Student: A tryptophan on a helix stands out in this site on UreE, a urease accessory protein from Dactylosporangium.

The target sequence is MLVEQIRGNLADGAWRPANTDVLRLDQWEAQKRRLRKLTDGGVDIALSLDRGTRLRDGDVLWADEGGDSIIVARLEFGEVMLVDLPRRDADGALRAAVELGHAIGDQHWPAVVKGGQVLVPVTLDREVMDSVMRSHAFTGISHRFVPGTDVIAYLAPQDADRLWGTR

The 65-residue starting minibinder is GKKKKTKKEKRRELIELLIEYNIRYIENYKNIHVDNDGEIDEMTDDEYAKLKRLEQKLERLLKEL

Modelled complex:
């Protein structure tokens, strides 16, 4: 089955399928323009998307005439490193935040700043990220790892796009 | 007995870990541009620029050993 364009997204609220099949994609597969993979239901999907088109979680890849049966993309979000910044009124907070930003930038890690936290997606190995953070030992900064699904409900769409490379 | 690692030994271990991580990252990034049948998609200028930045970081890490 050839898929050359996205039909819509489940978040649009227009879809009421009786049957939903799923194409599961990891963070790397979701960035591909061309991919061939089986759905959970065994359908052989061949994606061939235009440049600049990125898959999002819940994107509808195929629907029958009545919209009763659909195939959707399901993106695995993996883990996110949550970095807690110092309180704004703490001594050295600005220096620590700038030093953290420089260290994240030096690693070329994508990041979003939200509510006193920096969020960094785990793409390969959280132990490497943990080692980098420990090596810097930023004063007043702590980090932890949580499932991406725990944070996605609190993110604006543009922030989710920055973390998982969807736009 | 057990010997406590020096600051220089800890730094070297981190650099070696980052080298391995960045090699894997570059391989995965290149693979975004290759389909399941092995056909190569051309990189855009922006995609190629990102690959060059990743390769430059790996070169810097190798020089720091």
């Amino acid at each position: 089955m050839l898929v050359e364009q996205i039909r819509g997204n489940l978040a649009d609220g227009a879809w009421r399928p009786a049957n939903t099949d799923v194409l599961r994609l990891d963070q790397w597969e979701a960035q591909k323009r061309r991919l061939r993979k089986l759905t959970d239901g065994g359908v052989d999907i061949a994606l061939s998307l235009d440049r600049g088109t990125r898959l999002r979680d819940g994107d509808v890849l195929w629907a029958d005439e009545g919209g009763d049966s659909i195939i959707v993309a399901r993106l695995e979000f993996g883990e996110v490193m949550l970095v807690d910044l110092p309180r704004r009124d703490a001594d050295g907070a600005l220096r620590a935040a700038v030093e953290l930003g420089h260290a994240i930038g030096d690693q070329h890690w994508p990041a979003v700043v939200k509510g006193g936290q920096v969020l960094v997606p785990v793409t390969l190995d959280r132990e490497v990220m943990d080692s980098v953070m420990r090596s810097h030992a930023f004063t007043g900064i702590s980090h932890r790892f949580v499932p991406g699904t725990d944070v996605i409900a609190y993110l604006a769409p543009q922030d989710a796009d920055r973390l998982w490379g969807t736009r | 007995g057990k010997k406590k690692k020096t600051k220089k030994e800890k730094r070297r271990e981190l650099i070696e870990l980052l080298i391995e991580y960045n090699i894997r990252y570059i391989e995965n990034y290149k693979n975004i541009h290759v389909d399941n049948d092995g056909e190569i998609d051309e990189m855009t200028d922006d995609e190629y620029a990102k690959l060059k930045r990743l390769e430059q970081k790996l070169e810097r890490l190798l020089k720091e050993l």

How do they meet?

Tutor: Every structure and outcome here is predicted, not measured. The binder's first helix lies against that tryptophan, W28, and target L124, V128 and V132. Its loop follows the target's basic K32, R34, R36 and R51, and its second helix reaches target H108.

Student: Trial 1 is L14Y+D35E. Binder L14, in the first helix, rests on target S131 and V132, while loop residue D35 grazes target R34.

Tutor: It badly underperforms the starting design in silico. No reliable pose emerges, so contacts cannot explain why.

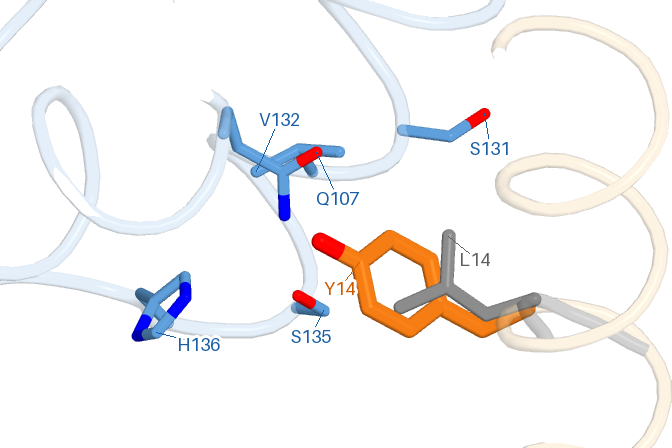
L14Y is overlaid on the earlier pose near target S131, V132 and S135, with the old side chain gray, the new orange and target residues blue. Each close-up shows one of several predicted models, with close polar atoms joined by dashes; the text counts only contacts that most of the models share.

Student: Trial 2 pairs that loop mutation with one at a first-helix asparagine lacking steady contact: N22R+D35E.

Tutor: This is a poorer predicted binder than the start. It docks differently, with R22 against target V98, G101 and H102, hydrogen-bonding to the histidine, and E35 disengaged. The arginine may favor a competing placement here.

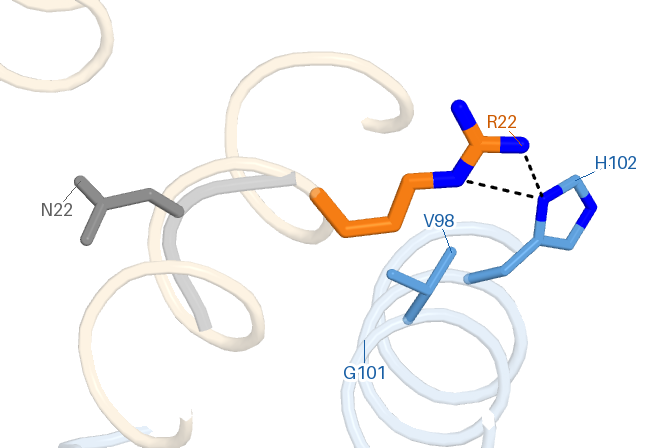
N22R appears by target V98, G101 and H102, with the old binder overlaid on the new pose.

Student: Trial 3 is N22R+K50M. Like N22, binder K50 in the second helix has no regular partner.

Tutor: The modelled interaction gets much weaker than the start's. The binder's placement is uncertain, leaving the loss unexplained.

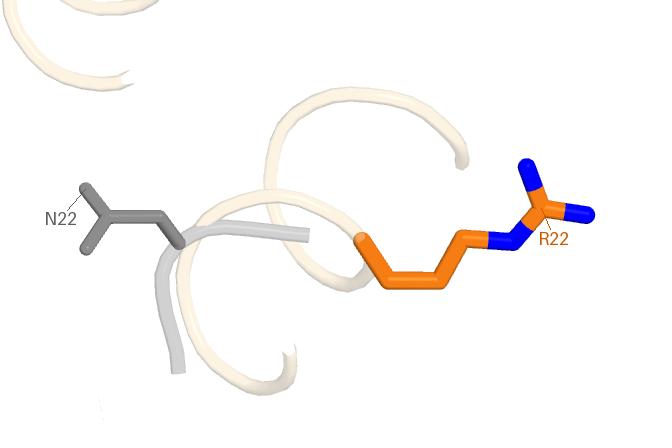
N22R is overlaid on the earlier pose, with no target residue close enough to draw.

Student: What about trial 4, L14F+Y21R? Along the helix from L14, binder Y21 covers target L124, D125 and V128.

Tutor: It is far inferior to the start by the score, without a dependable pose. Putting a charge on that largely nonpolar patch could be costly, though neither mutation is isolated.

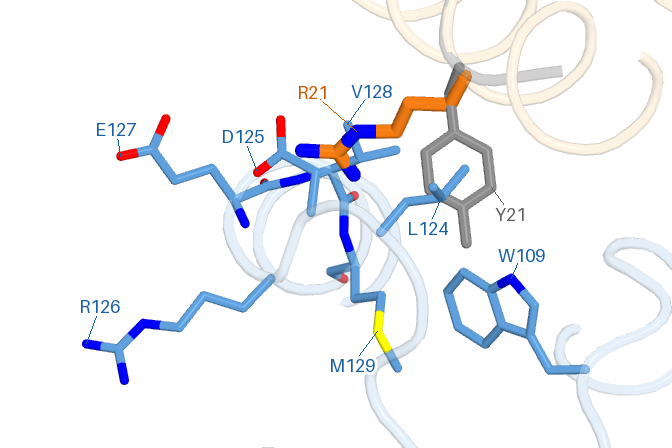
Y21R is overlaid on the earlier pose near target W109, L124, D125 and V128.

Student: Trial 5 is L17I+L18M+Y25F+N28E, all in the first helix. Both leucines brush target V128, Y25 contacts target W28 and L124, and N28 leans on that tryptophan.

Tutor: The start outperforms it widely in silico. With no trustworthy complex, I cannot single out a mutation.

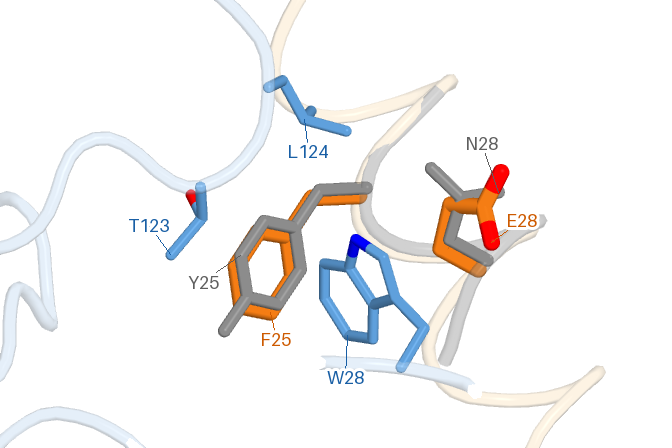
Y25F and N28E appear with target W28, T123 and L124.

Student: In trial 6, L18I+E42D, the old leucine skims target Q107, V128 and V132, and the loop glutamate's backbone hydrogen-bonds to target R51.

Tutor: Predicted binding is much poorer than the start's, and docking is unresolved. Even conservative changes in branching or length may disturb the fit.

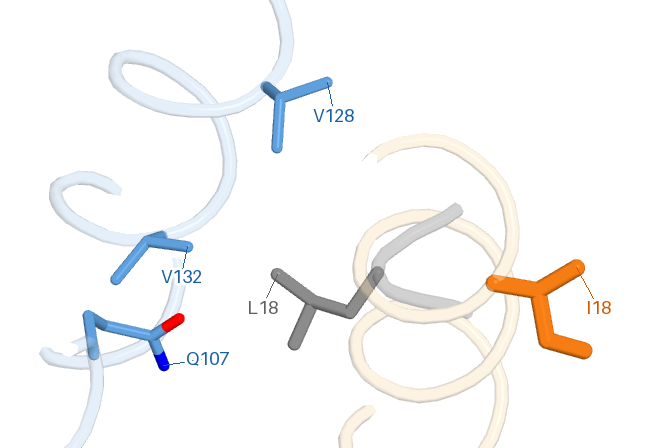
L18I is overlaid on the earlier pose near target Q107, V128 and V132.

Student: Trial 7 is N28M+D41Y. Binder N28 touches target W28, and D41 in the loop forms a salt bridge with target R34.

Tutor: It underperforms the start in silico. The pose shifts, and neither new residue holds a contact. Losing the charge pair plausibly contributes.

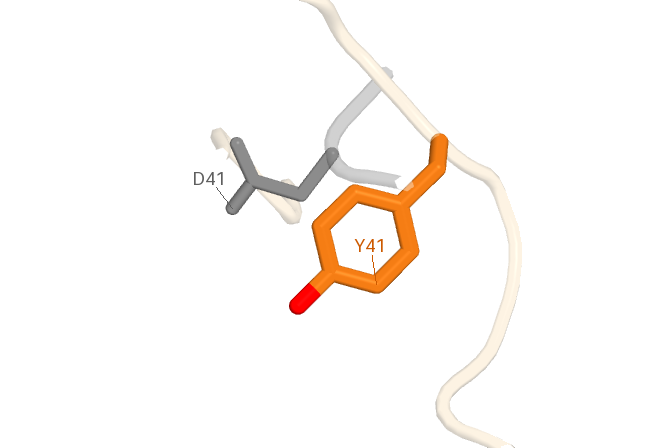
D41Y appears with the old binder overlaid on the new pose and no target residue close enough to draw.

Student: Trial 8, L14A+Y25F+N28M+D35E, revisits positions facing target V132, L124, W28 and R34. How does it fare?

Tutor: By the score it is greatly inferior to the start, with no convincing pose. Alanine may leave target V132 poorly covered, but the other mutations confound that reading.

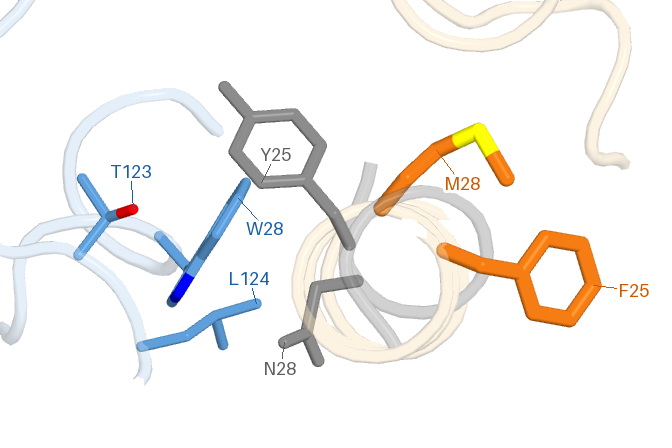
Y25F and N28M are overlaid on the earlier pose near target W28, T123 and L124.

Student: Trial 9 is L14M+R60Y. Binder L14 meets target S131 and V132, and second-helix R60 just reaches target H108.

Tutor: The modelled interaction is essentially unchanged, so the start remains the current lead. M14 keeps leucine's contacts, while Y60 has no lasting partner. Flexible, nonpolar methionine seems an adequate substitute.

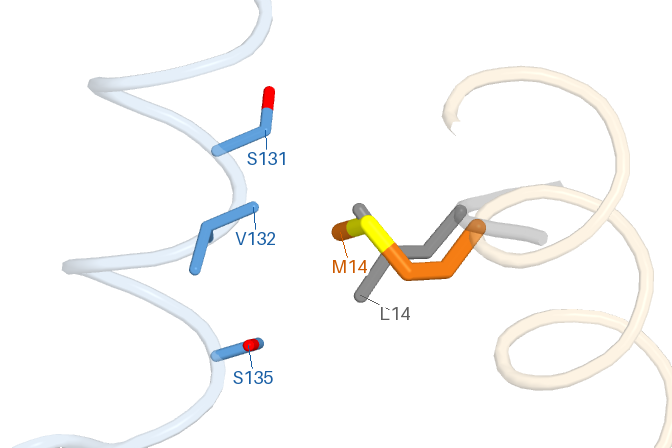
L14M appears with target S131, V132 and S135.

Student: And trial 10, L17E+L18F, at the leucines lightly touching target V128?

Tutor: That is a far poorer predicted binder than the current lead, and it cannot be placed reliably. Charge or bulk beside the valine may be unwelcome.

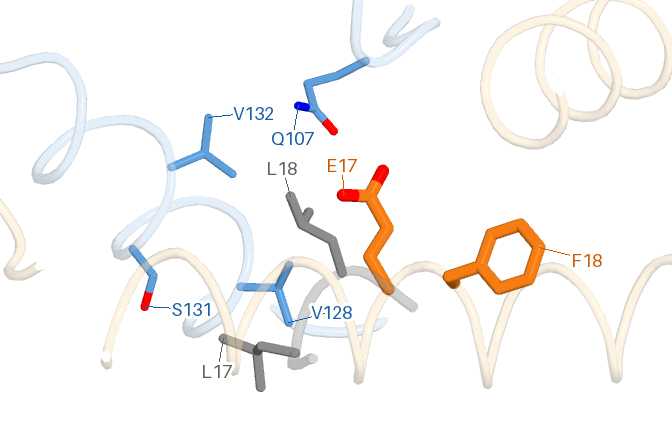
L18F and L17E are overlaid on the earlier pose near target Q107, V128, S131 and V132.

Student: Trial 11 is L14I+Y25I+N28I+V34W. The helix positions face target V132, L124 and W28, and loop residue V34 bonds through its backbone to target K32.

Tutor: It heavily underperforms the current lead in silico, leaving no credible pose. Beta-branched isoleucines might strain the helix, though that is conjecture.

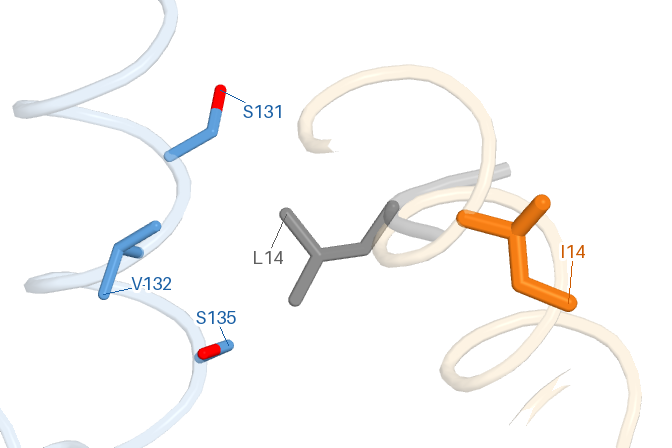
L14I is overlaid on the earlier pose near target S131, V132 and S135.

Student: Trial 12, L14F+L18M, replaces the leucines that contact target V132 closely and lightly, respectively.

Tutor: The modelled interaction gets far weaker, with no firm pose to interpret. Each variant so far that alters binder L18 does poorly, hinting that its shape matters, although it never changes alone.

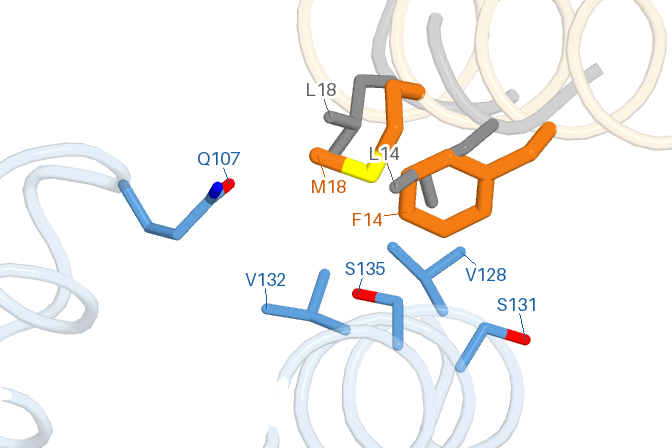
L14F and L18M appear with target Q107, V128, S131, V132 and S135.

Student: Trial 13 is L14Y+N28K+T44D+R53S. Binder L14 sits on target S131 and V132, N28 on target W28, and loop residue T44 on target R51. Second-helix R53 grazes target H108.

Tutor: It outperforms the start in silico and becomes the current lead. Y14 extends to target S135, K28 spans target W28 and L124, D44 forms a salt bridge with target R51, and S53 hydrogen-bonds to target H108. Binder Y21 and Y25 gain hydrogen bonds to target W109 and the H108 backbone, respectively, while D41 loses its packing against target R34. Broader coverage and charge pairing probably help, but the credit is shared, and trial 1 shows that L14Y is no guarantee.

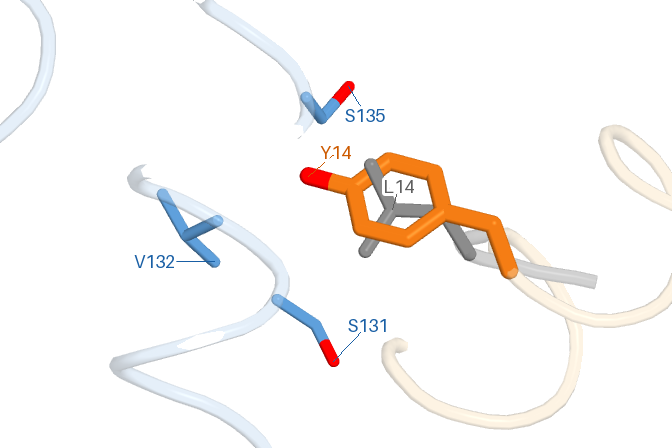
L14Y appears with target S131, V132 and S135.

Student: Trial 14 applies Y14Q+Y25L to that design. The first tyrosine covers target S131, V132 and S135; the second touches target W28, L124 and the H108 backbone.

Tutor: The result is inferior by the score. Q14 hydrogen-bonds to both serines but leaves the valine, and L25 keeps the packing without the backbone bond. Binder Y21 switches its hydrogen bond from target W109 to T123 and slips off D125, while binder L54 loses target H108. Reduced nonpolar coverage at position 14 may be responsible.

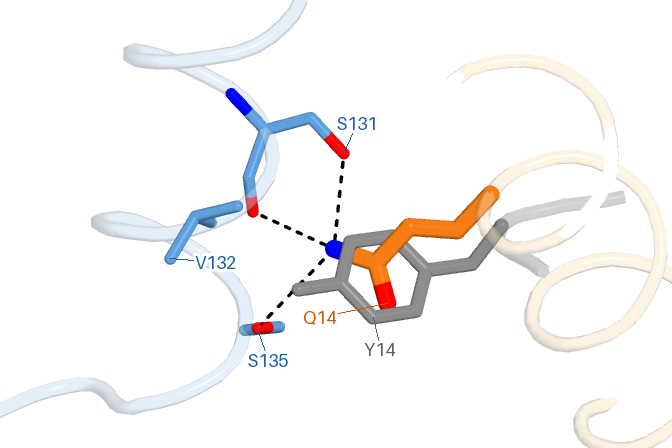
Y14Q appears with target S131, V132 and S135.

Student: Trial 15 is Y14E+L18A+R24A+L54I. Binder Y14 and L18 adjoin target V132, first-helix R24 pairs with target D125, and second-helix L54 lies against target H108.

Tutor: It is a much poorer predicted binder than the current lead, with no reliable placement. Stripping away packing and a salt bridge together is a likely cause.

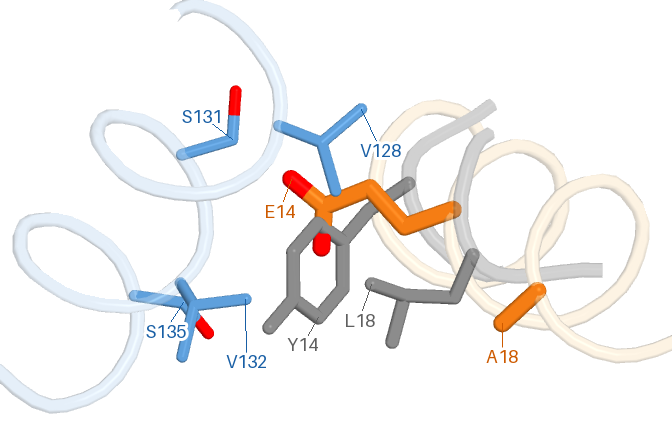
Y14E and L18A are overlaid on the earlier pose near target V128, S131, V132 and S135.

Student: Trial 16 is H33F+K50M. Binder H33, ending the first helix, makes no consistent contact, and K50 now brushes target H108.

Tutor: The modelled interaction gets stronger, and both mutations join the current lead. M50 settles against target H108, perhaps offering its ring a better nonpolar surface. F33 has no steady partner, so contacts do not explain any contribution from it.

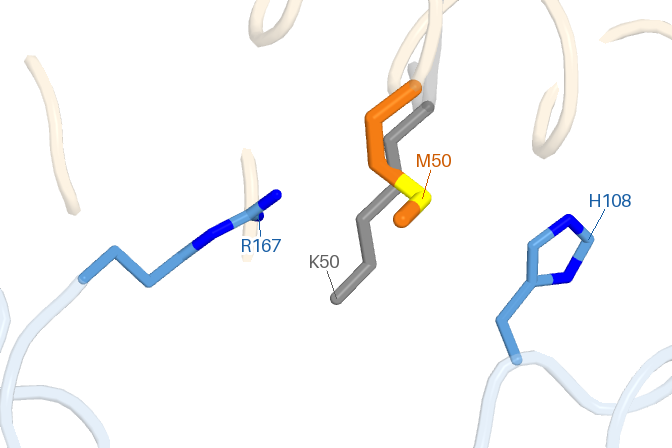
K50M appears with target H108 and R167.

Student: Trial 17 is N22R+Y25L. Binder N22 now just reaches target Q107, and Y25 rests on target W28 and L124.

Tutor: This is superior to the current lead by the score, so both mutations stay. R22 hydrogen-bonds to target Q107, including its backbone, and to H108. L25 preserves the packing, though M50 and S53 no longer press against target H108. Arginine's reach probably helps, but both mutations also occur in poorer variants, so context seems to matter.

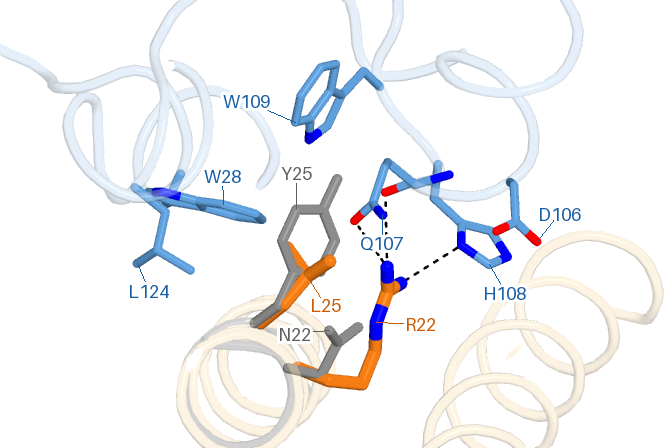
Y25L and N22R appear with target W28, Q107, H108 and L124.

Student: Which design is best overall?

Tutor: That of trial 17, a far better predicted binder than the start, with a confidently modelled interface. It carries L14Y+N22R+Y25L+N28K+H33F+T44D+K50M+R53S.

Its sequence is GKKKKTKKEKRREYIELLIEYRIRLIEKYKNIFVDNDGEIDEMDDDEYAMLKSLEQKLERLLKEL

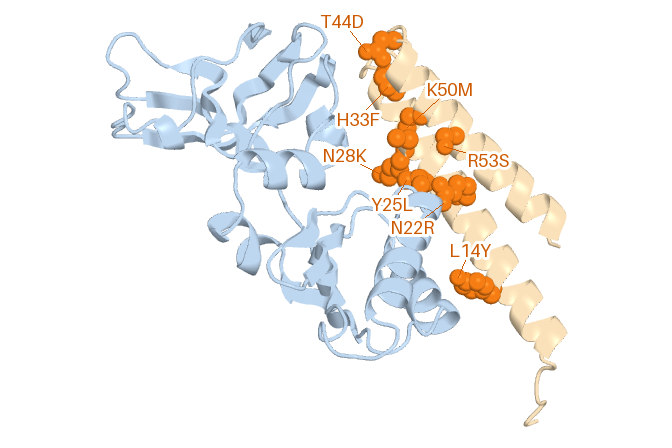
The final complex shows the target pale blue, the binder pale orange and side chains differing from the start as orange spheres.

Student: So what does this target want?

Tutor: The predictions favor substantial packing side chains along the first helix: Y14 over target V132, Y21 over target L124 and V128, and L25, I32 and the long chain of K28 around target W28. They also favor complementary charges, with the acidic loop residues D35, D41 and D44 facing target R33, R34 and R51, binder R24 facing target D125, and binder K57 and R60 facing target D106. Around target Q107 and H108, they favor hydrogen-bonding partners such as R22 and S53, alongside nonpolar L54.

They disfavor variants with glutamine, glutamate or alanine at binder position 14, a charge at 17 or 21, a replacement for L18 or D35, or a lost salt bridge at 24 or 41. Those mutations all come in combinations, so each warning is tentative.